Shaping a minibinder for 3-oxoacyl-ACP synthase

A phenylalanine on one strand of 3-oxoacyl-ACP synthase from Siphonobacter offers a binder a broad, oily ring to lean on. The site around it mixes isoleucines with serines, glutamates and arginines. Here we follow a helical minibinder of 69 residues as a script mutates it against that surface. Every structure and binding effect below is computed, and none is measured.

Target sequence: MSSSRKEAIHAAMMAVTQETLNDLINQMETIRSSVIEDQEEAQSESYESNNEMLMNDRRDLEGRAEVIRRDLTTLDQMGTEMQHDAVQVGSVVLTDQRNFYVSISRNCEVDGVEYIGISTSAPIYTVLEGKKAGDRFEFADQHYTISEVF

Starting binder: MRSREEILEEVREEGELMLEIMANSEDDYYSAMDFAARRLRKRMGEDDPEVVRLIEEALEIVKAEFRRR

That phenylalanine is the target's F139. From here on, target residues are labelled as such, and all others belong to the binder. On the starting binder's helix 1, I21 rests against target I124 and F139, while M18 and M22 cover target I116. On helix 2, R38, R39 and K42 form salt bridges with an acidic patch made of target E109 and E114. Each step mutates the baseline, the best design so far, and is judged against it.

Q: Is the E14V+F35A+R38G variant predicted to bind less well than the baseline?

A: Yes, less well, so the starting design stays. In it, E14 on helix 1 pairs with target R98, F35 on helix 2 lies across target N107, E114 and I116, and R38 reaches the acidic patch. The variant cannot be placed reliably. Removing charged groups and a large ring plausibly costs grip, and glycine may also weaken the helix.

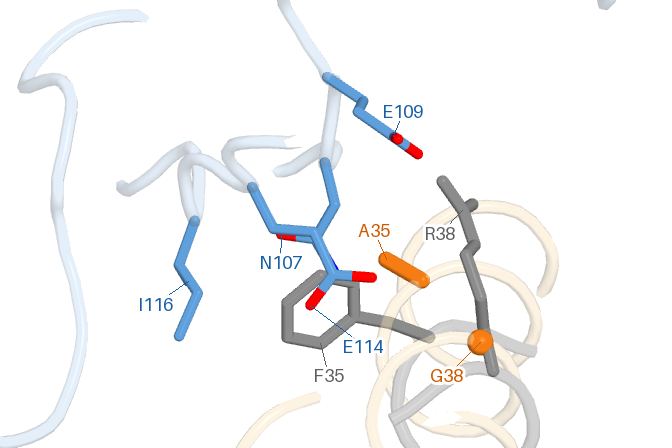
F35A+R38G overlaid on the earlier pose near target N107, E109, E114 and I116, with old side chains gray, new ones orange and target residues blue. Dashes in these pictures mark polar contacts in a single prediction; the text follows the consensus of the predictions, so the two can differ.

Q: What does M18I+D27H+F35K do to computed affinity?

A: It decreases, and the baseline stands. M18 normally touches target R98 and I116, and D27 on helix 2 forms a salt bridge with target R64. The new contacts are uncertain, but histidine gives up the negative charge, and lysine is probably a poor cover for the nonpolar surface under F35.

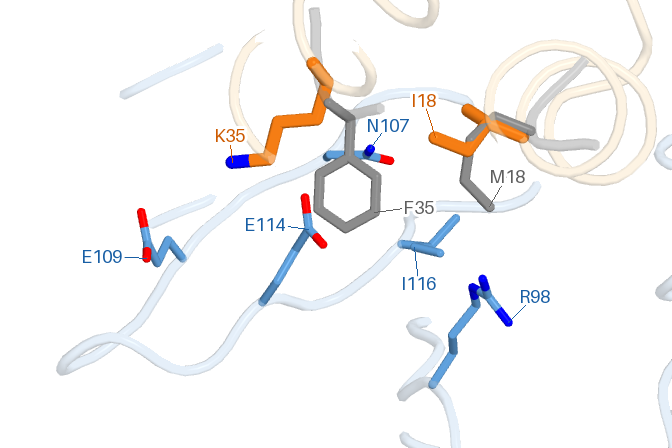
F35K+M18I beside target R98, N107, E109, E114 and I116.

Q: In the model, does E20R+Y30R tighten or loosen the complex?

A: It tightens the complex greatly, and this becomes the baseline. E20 on helix 1 only grazes the target, whereas R20 lies against target A140 and forms a salt bridge with target D141. Trading a negative charge for a positive one near an aspartate is a likely benefit. On helix 2, Y30 has no lasting contact, while R30 leans on target R64 despite their matching charges.

Elsewhere, I21 gains a backbone-to-backbone hydrogen bond with target I124, S31 bonds to the backbone of target S105, and D27 meets target V67. E14 and M18 let go of target R98, and N24 loses its hydrogen bond to target S119. With so much changing together, neither mutation can claim the gain alone.

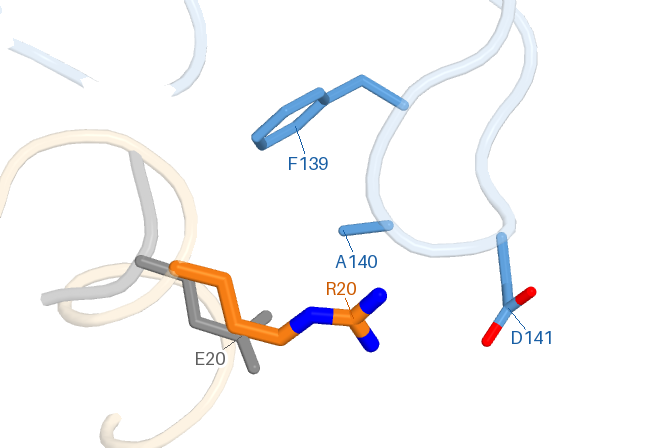
E20R beside target F139, A140 and D141.

Q: Which is expected to bind more tightly, M18L+N24A+F35T+R38Y or the baseline?

A: The variant, so all four mutations carry forward. R38 by now only brushes target N107, while Y38 hydrogen-bonds to target E109, a natural partner for a hydroxyl. L18 keeps the contact with target I116, and A24 in the loop keeps the one with target S121. T35 touches only target N107, covering less than the ring it replaces. D27 also gains a salt bridge with target R70, and S31 settles against target S105. The new polar links may outweigh the lost coverage.

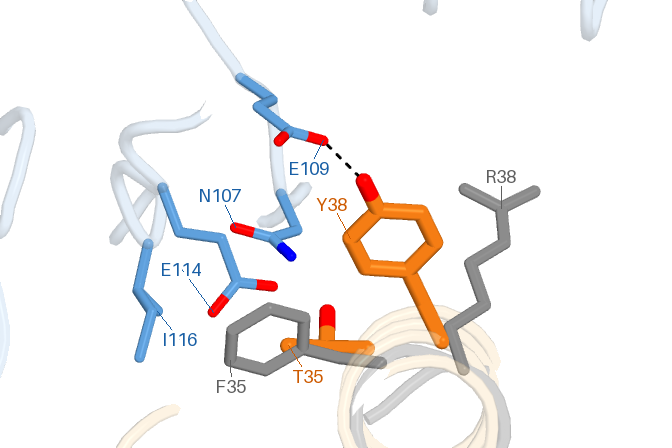
F35T+R38Y with target N107, E109, E114 and I116.

Q: So if I introduce T35V+Y38Q, does predicted binding go down?

A: No, it holds about steady, and the baseline is kept. Valine is shaped like threonine and touches target N107 as well. Q38 gives up the hydrogen bond to target E109 and just skims target N107. That suggests the tyrosine's bond is dispensable, unless valine makes up for it.

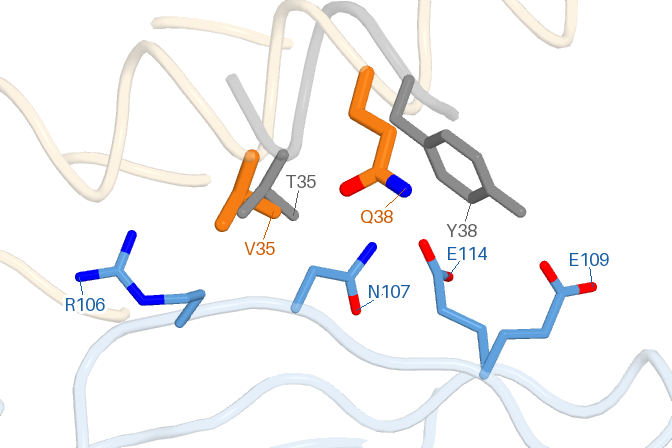
Y38Q+T35V with target R106, N107, E109 and E114.

Q: How does L17F+R39N rank against the baseline in modelled binding strength?

A: The baseline is far stronger. L17 on helix 1 rests on target Q142, but F17 lies against target R98 and I116. N39 touches target N107 in place of arginine's salt bridge with target E114. New contacts appear, including R30 with target D60 and D34 with target R64, but M22 leaves target I116, and S31 and Y38 lose their hydrogen bonds. The binder seems to sit less favorably overall.

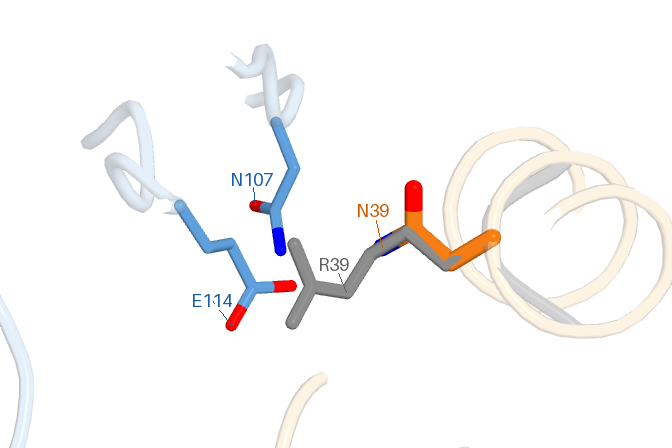
R39N near target N107 and E114, with the old binder overlaid on the new pose.

Q: Does R20M+D27E+R30Y+S31Y bind less well than the baseline in the model?

A: Yes, much less well, and no dependable arrangement emerges. The mutations replace the arginines touching target A140 and R64, lengthen the acid paired with target R70, and put a ring where S31 meets the backbone of target S105. Crowding at that small serine is one possible cause.

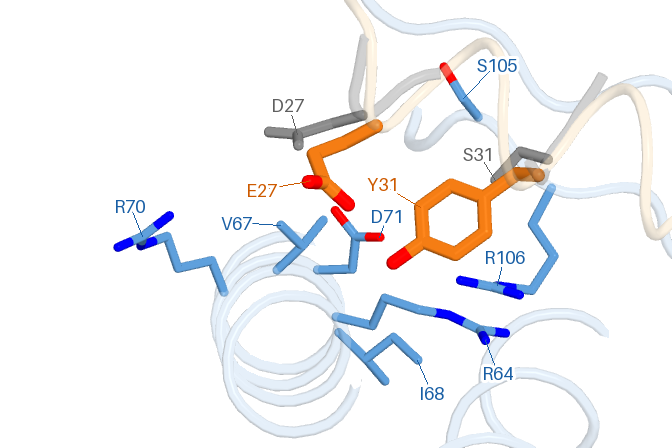
S31Y+D27E among target R64, V67, R70, S105 and R106.

Q: How does I21F+D28Q+K42R affect predicted affinity?

A: It falls sharply. In the baseline, I21 fits against target I124 and F139, D28 on helix 2 lightly touches target S105, and K42 pairs with target E109. The variant's placement is unresolved. Since K42R preserves the charge, a reasonable suspect is phenylalanine's bulk at position 21, where the two backbones come close enough to bond.

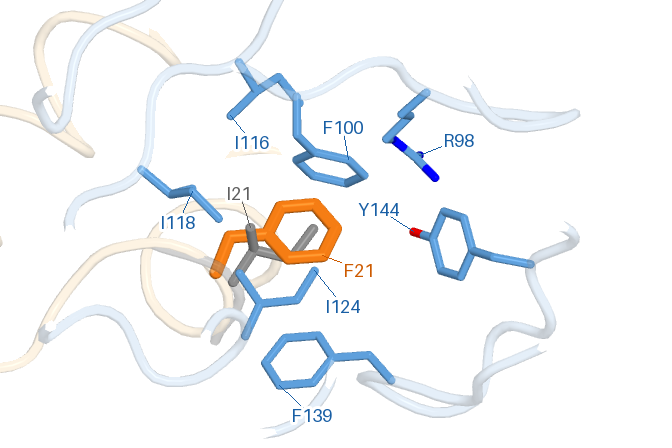
I21F among target F100, I116, I118, I124, F139 and Y144.

Q: Does R20F+I21V+R30S+S31D tighten or loosen the computed complex?

A: It loosens it severely, leaving no trustworthy view of the new contacts. Valine offers less surface to target I124 and F139, and the arginines at target A140 and R64 are gone. Aspartate also lacks the hydroxyl that lets serine donate a hydrogen bond, which may matter beside the backbone of target S105.

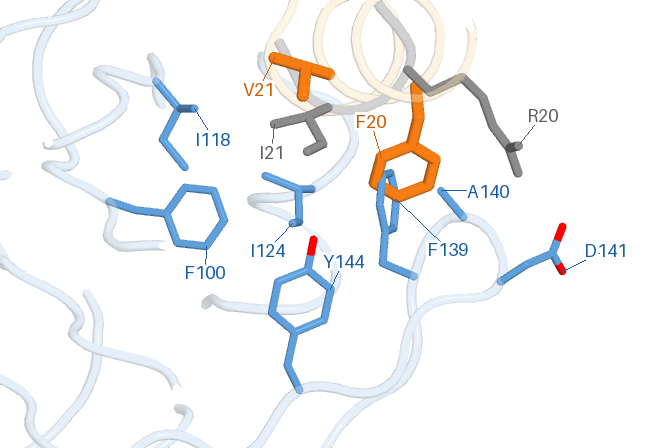
R20F+I21V overlaid on the earlier pose near target I124, F139, A140 and D141.

Q: Between L17F+A23R+R30K and the baseline, which is predicted to bind more tightly?

A: The baseline, by a wide margin. There, L17 touches target Q142, the loop residue A23 hardly reaches target P123, and R30 leans on target R64. The variant finds no convincing fit. L17F has now appeared in two large losses, which casts suspicion on it without isolating it.

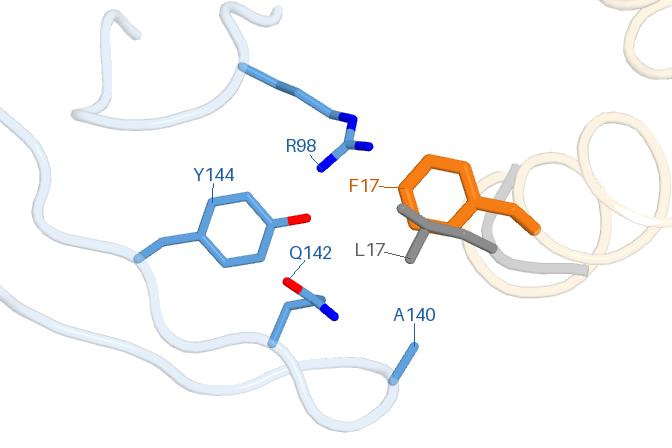
L17F with target R98, A140, Q142 and Y144.

Q: If I make D27W+R39I, does modelled binding go down?

A: Yes, it drops steeply. D27 touches target V67 and pairs with target R70, while R39 pairs with target E114. Although the variant's position is unclear, neither replacement can form a salt bridge, so helix 2 plausibly loses support at separate points along its length.

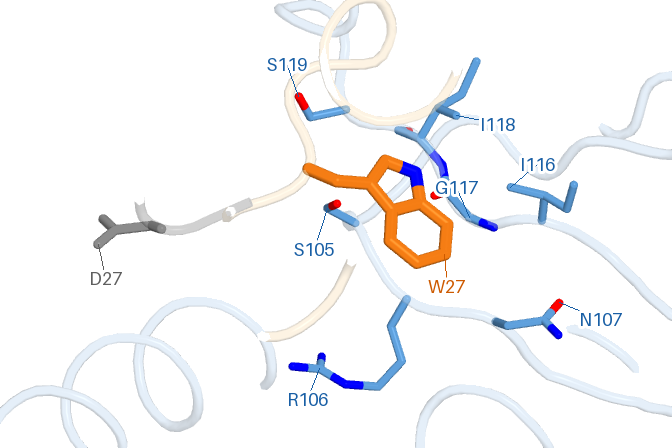
D27W overlaid on the earlier pose near target S105, R106, N107, I118 and S119.

Q: Ranked by computed binding, which is stronger, R39L+M44F+K63E or the baseline?

A: The variant appears stronger and becomes the baseline. R39 pairs with target E114 but also sits near the positive target R98. L39 still touches target E114 without that repulsion, and K42 gains a salt bridge to the same glutamate. This handover could explain the gain, and it makes D27W the likelier culprit in the previous step. Positions 44 on helix 2 and 63 on helix 3 have no lasting target contact before or after, though they may act through the binder's fold.

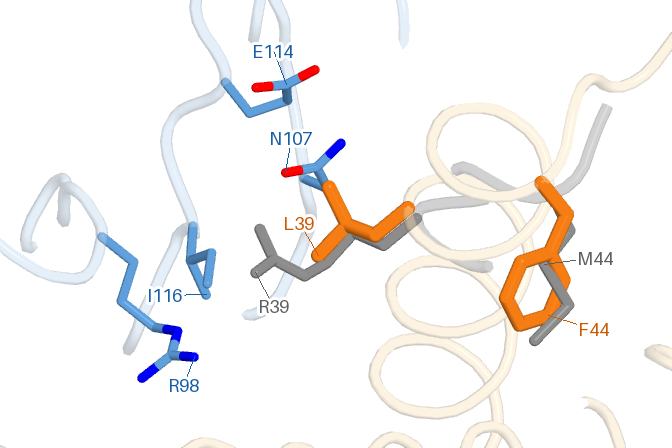
R39L+M44F with target R98, N107, E114 and I116.

Q: Is R20Q+T35I expected to bind less well than the baseline?

A: Yes, less well. Q20 still touches target A140, and I35 adds target R106 to the contact with target N107, but M22 loses its hold on target I116. That loss may matter, as may removing a positive charge near target D141, although the baseline no longer shows a salt bridge there.

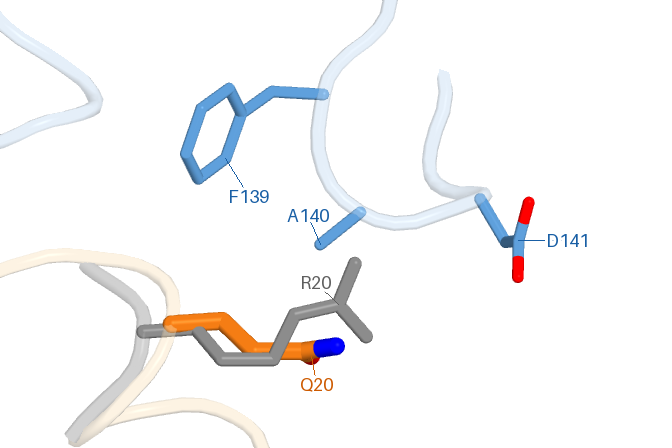
R20Q beside target F139, A140 and D141.

Q: What is the effect of L18A+D27S on modelled affinity?

A: It decreases greatly, and the binder has no well-defined position. Alanine is probably too short to cover target I116 as L18 does, and serine cannot replace the salt bridge from D27 to target R70. Either loss could be responsible.

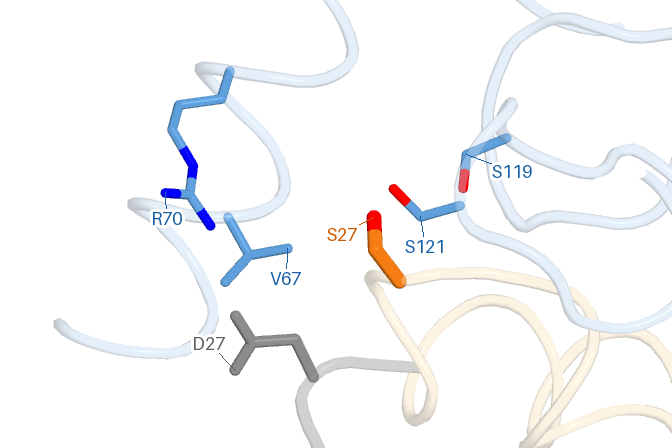
D27S overlaid on the earlier pose near target V67, R70, S119 and S121.

Q: In the model, does M22E+D28E+L39R make the complex tighter or looser?

A: Looser, and the binder shifts. M22 lies against target S105 and I116, whereas E22 merely grazes target A122 and P123, perhaps because a charge is unwelcome on the isoleucine. E28 stays on target S105 and adds a hydrogen bond to target S119. R39 reaches target V16 and pairs with target E109 and E114. These gains apparently fail to compensate, as I21 and S31 lose their bonds to the target's backbone and T35 leaves target N107.

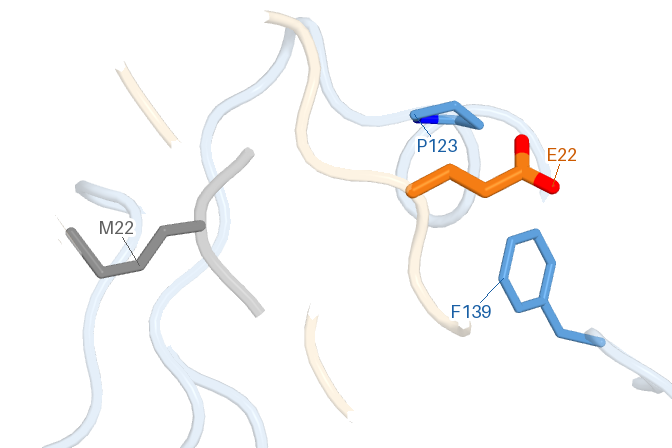
M22E near target P123 and F139, with the old binder overlaid on the new pose.

Q: Comparing I21R+A24Y+R30E+Y38N with the baseline, which has the tighter predicted binding?

A: The baseline, by far. The variant cannot be positioned with any certainty. Arginine brings a charge to the oily contact with target I124 and F139, which is probably costly. The other mutations add bulk beside target S121, reverse the charge facing target R64, and shorten the side chain that reaches target E109. Any attraction between E30 and target R64 is evidently not enough.

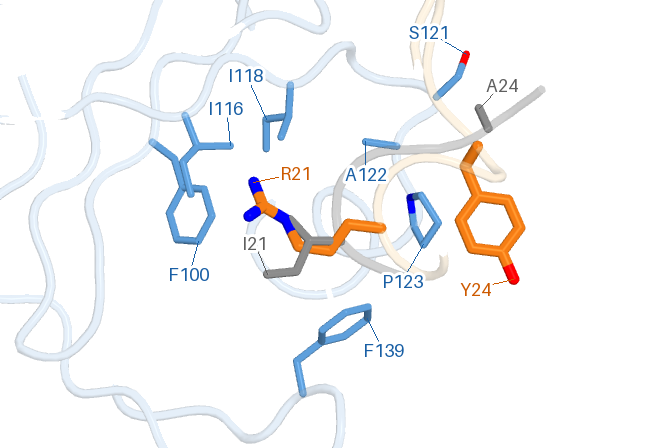
A24Y+I21R overlaid on the earlier pose near target F100, I118, S121, P123 and F139.

Q: So if I introduce L17F+I21M+A24G+D27S, does computed binding go down?

A: Yes, it drops a long way. F17 trades target Q142 for target R98 and A140, G24 retains only a faint touch around target S121, and S27 stays on target V67 but loses the salt bridge to target R70. M21 keeps isoleucine's contacts and also reaches target F100 and I116, while E14 pairs with target R98 and D28 bonds to target S121. Added contacts therefore do not explain the result. L17F and D27S, both seen in earlier losses, are plausible causes.

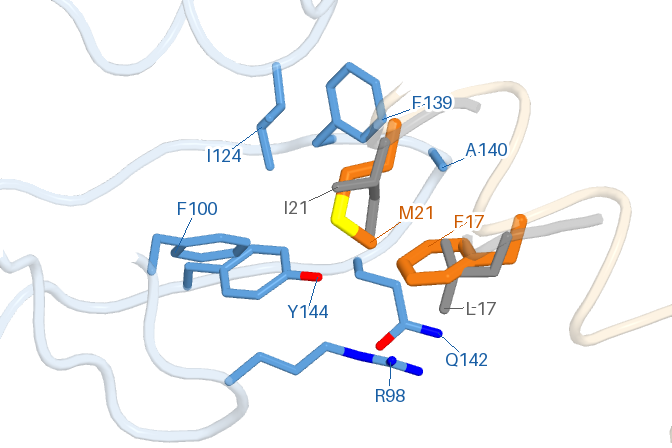
I21M+L17F among target R98, F100, I124, F139, A140 and Q142.

The best design overall carries M18L+E20R+N24A+Y30R+F35T+R38Y+R39L+M44F+K63E. It is predicted to bind far better than the start, with a confidently modelled interface.

Final binder: MRSREEILEEVREEGELLLRIMAASEDDYRSAMDTAAYLLRKRFGEDDPEVVRLIEEALEIVEAEFRRR

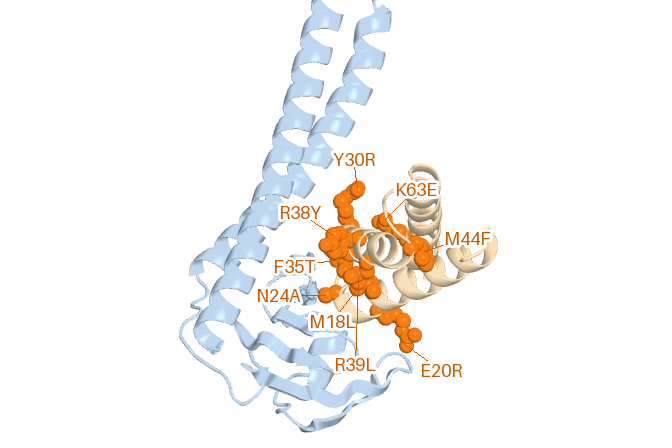
The whole final complex, with the target pale blue, the binder pale orange and side chains that differ from the start as orange spheres.

On helix 1, the predictions favor medium-sized nonpolar side chains: L17 on target Q142, L18 and M22 over target I116, and I21 against target I124 and F139 with its backbone hydrogen bond intact. They also favor arginine at position 20, near target A140 and D141, and accept a small alanine at 24 beside target S121.

On helix 2, they favor aspartate at 27 for target R70 and a small hydrogen-bonding serine at 31 for target S105. R30 belongs to the favored set, though charge cannot explain its place beside target R64. Toward the acidic patch, a neutral leucine at 39 works with a positive lysine at 42. Positions 35 and 38 look more forgiving, with valine and glutamine together doing about as well as threonine and tyrosine.

The predictions argue against phenylalanine at 17, a charge at 21 or 22, a large ring at 21 or 31, and replacing D27. Since every mutation here comes with others, each of these preferences is an inference from combinations.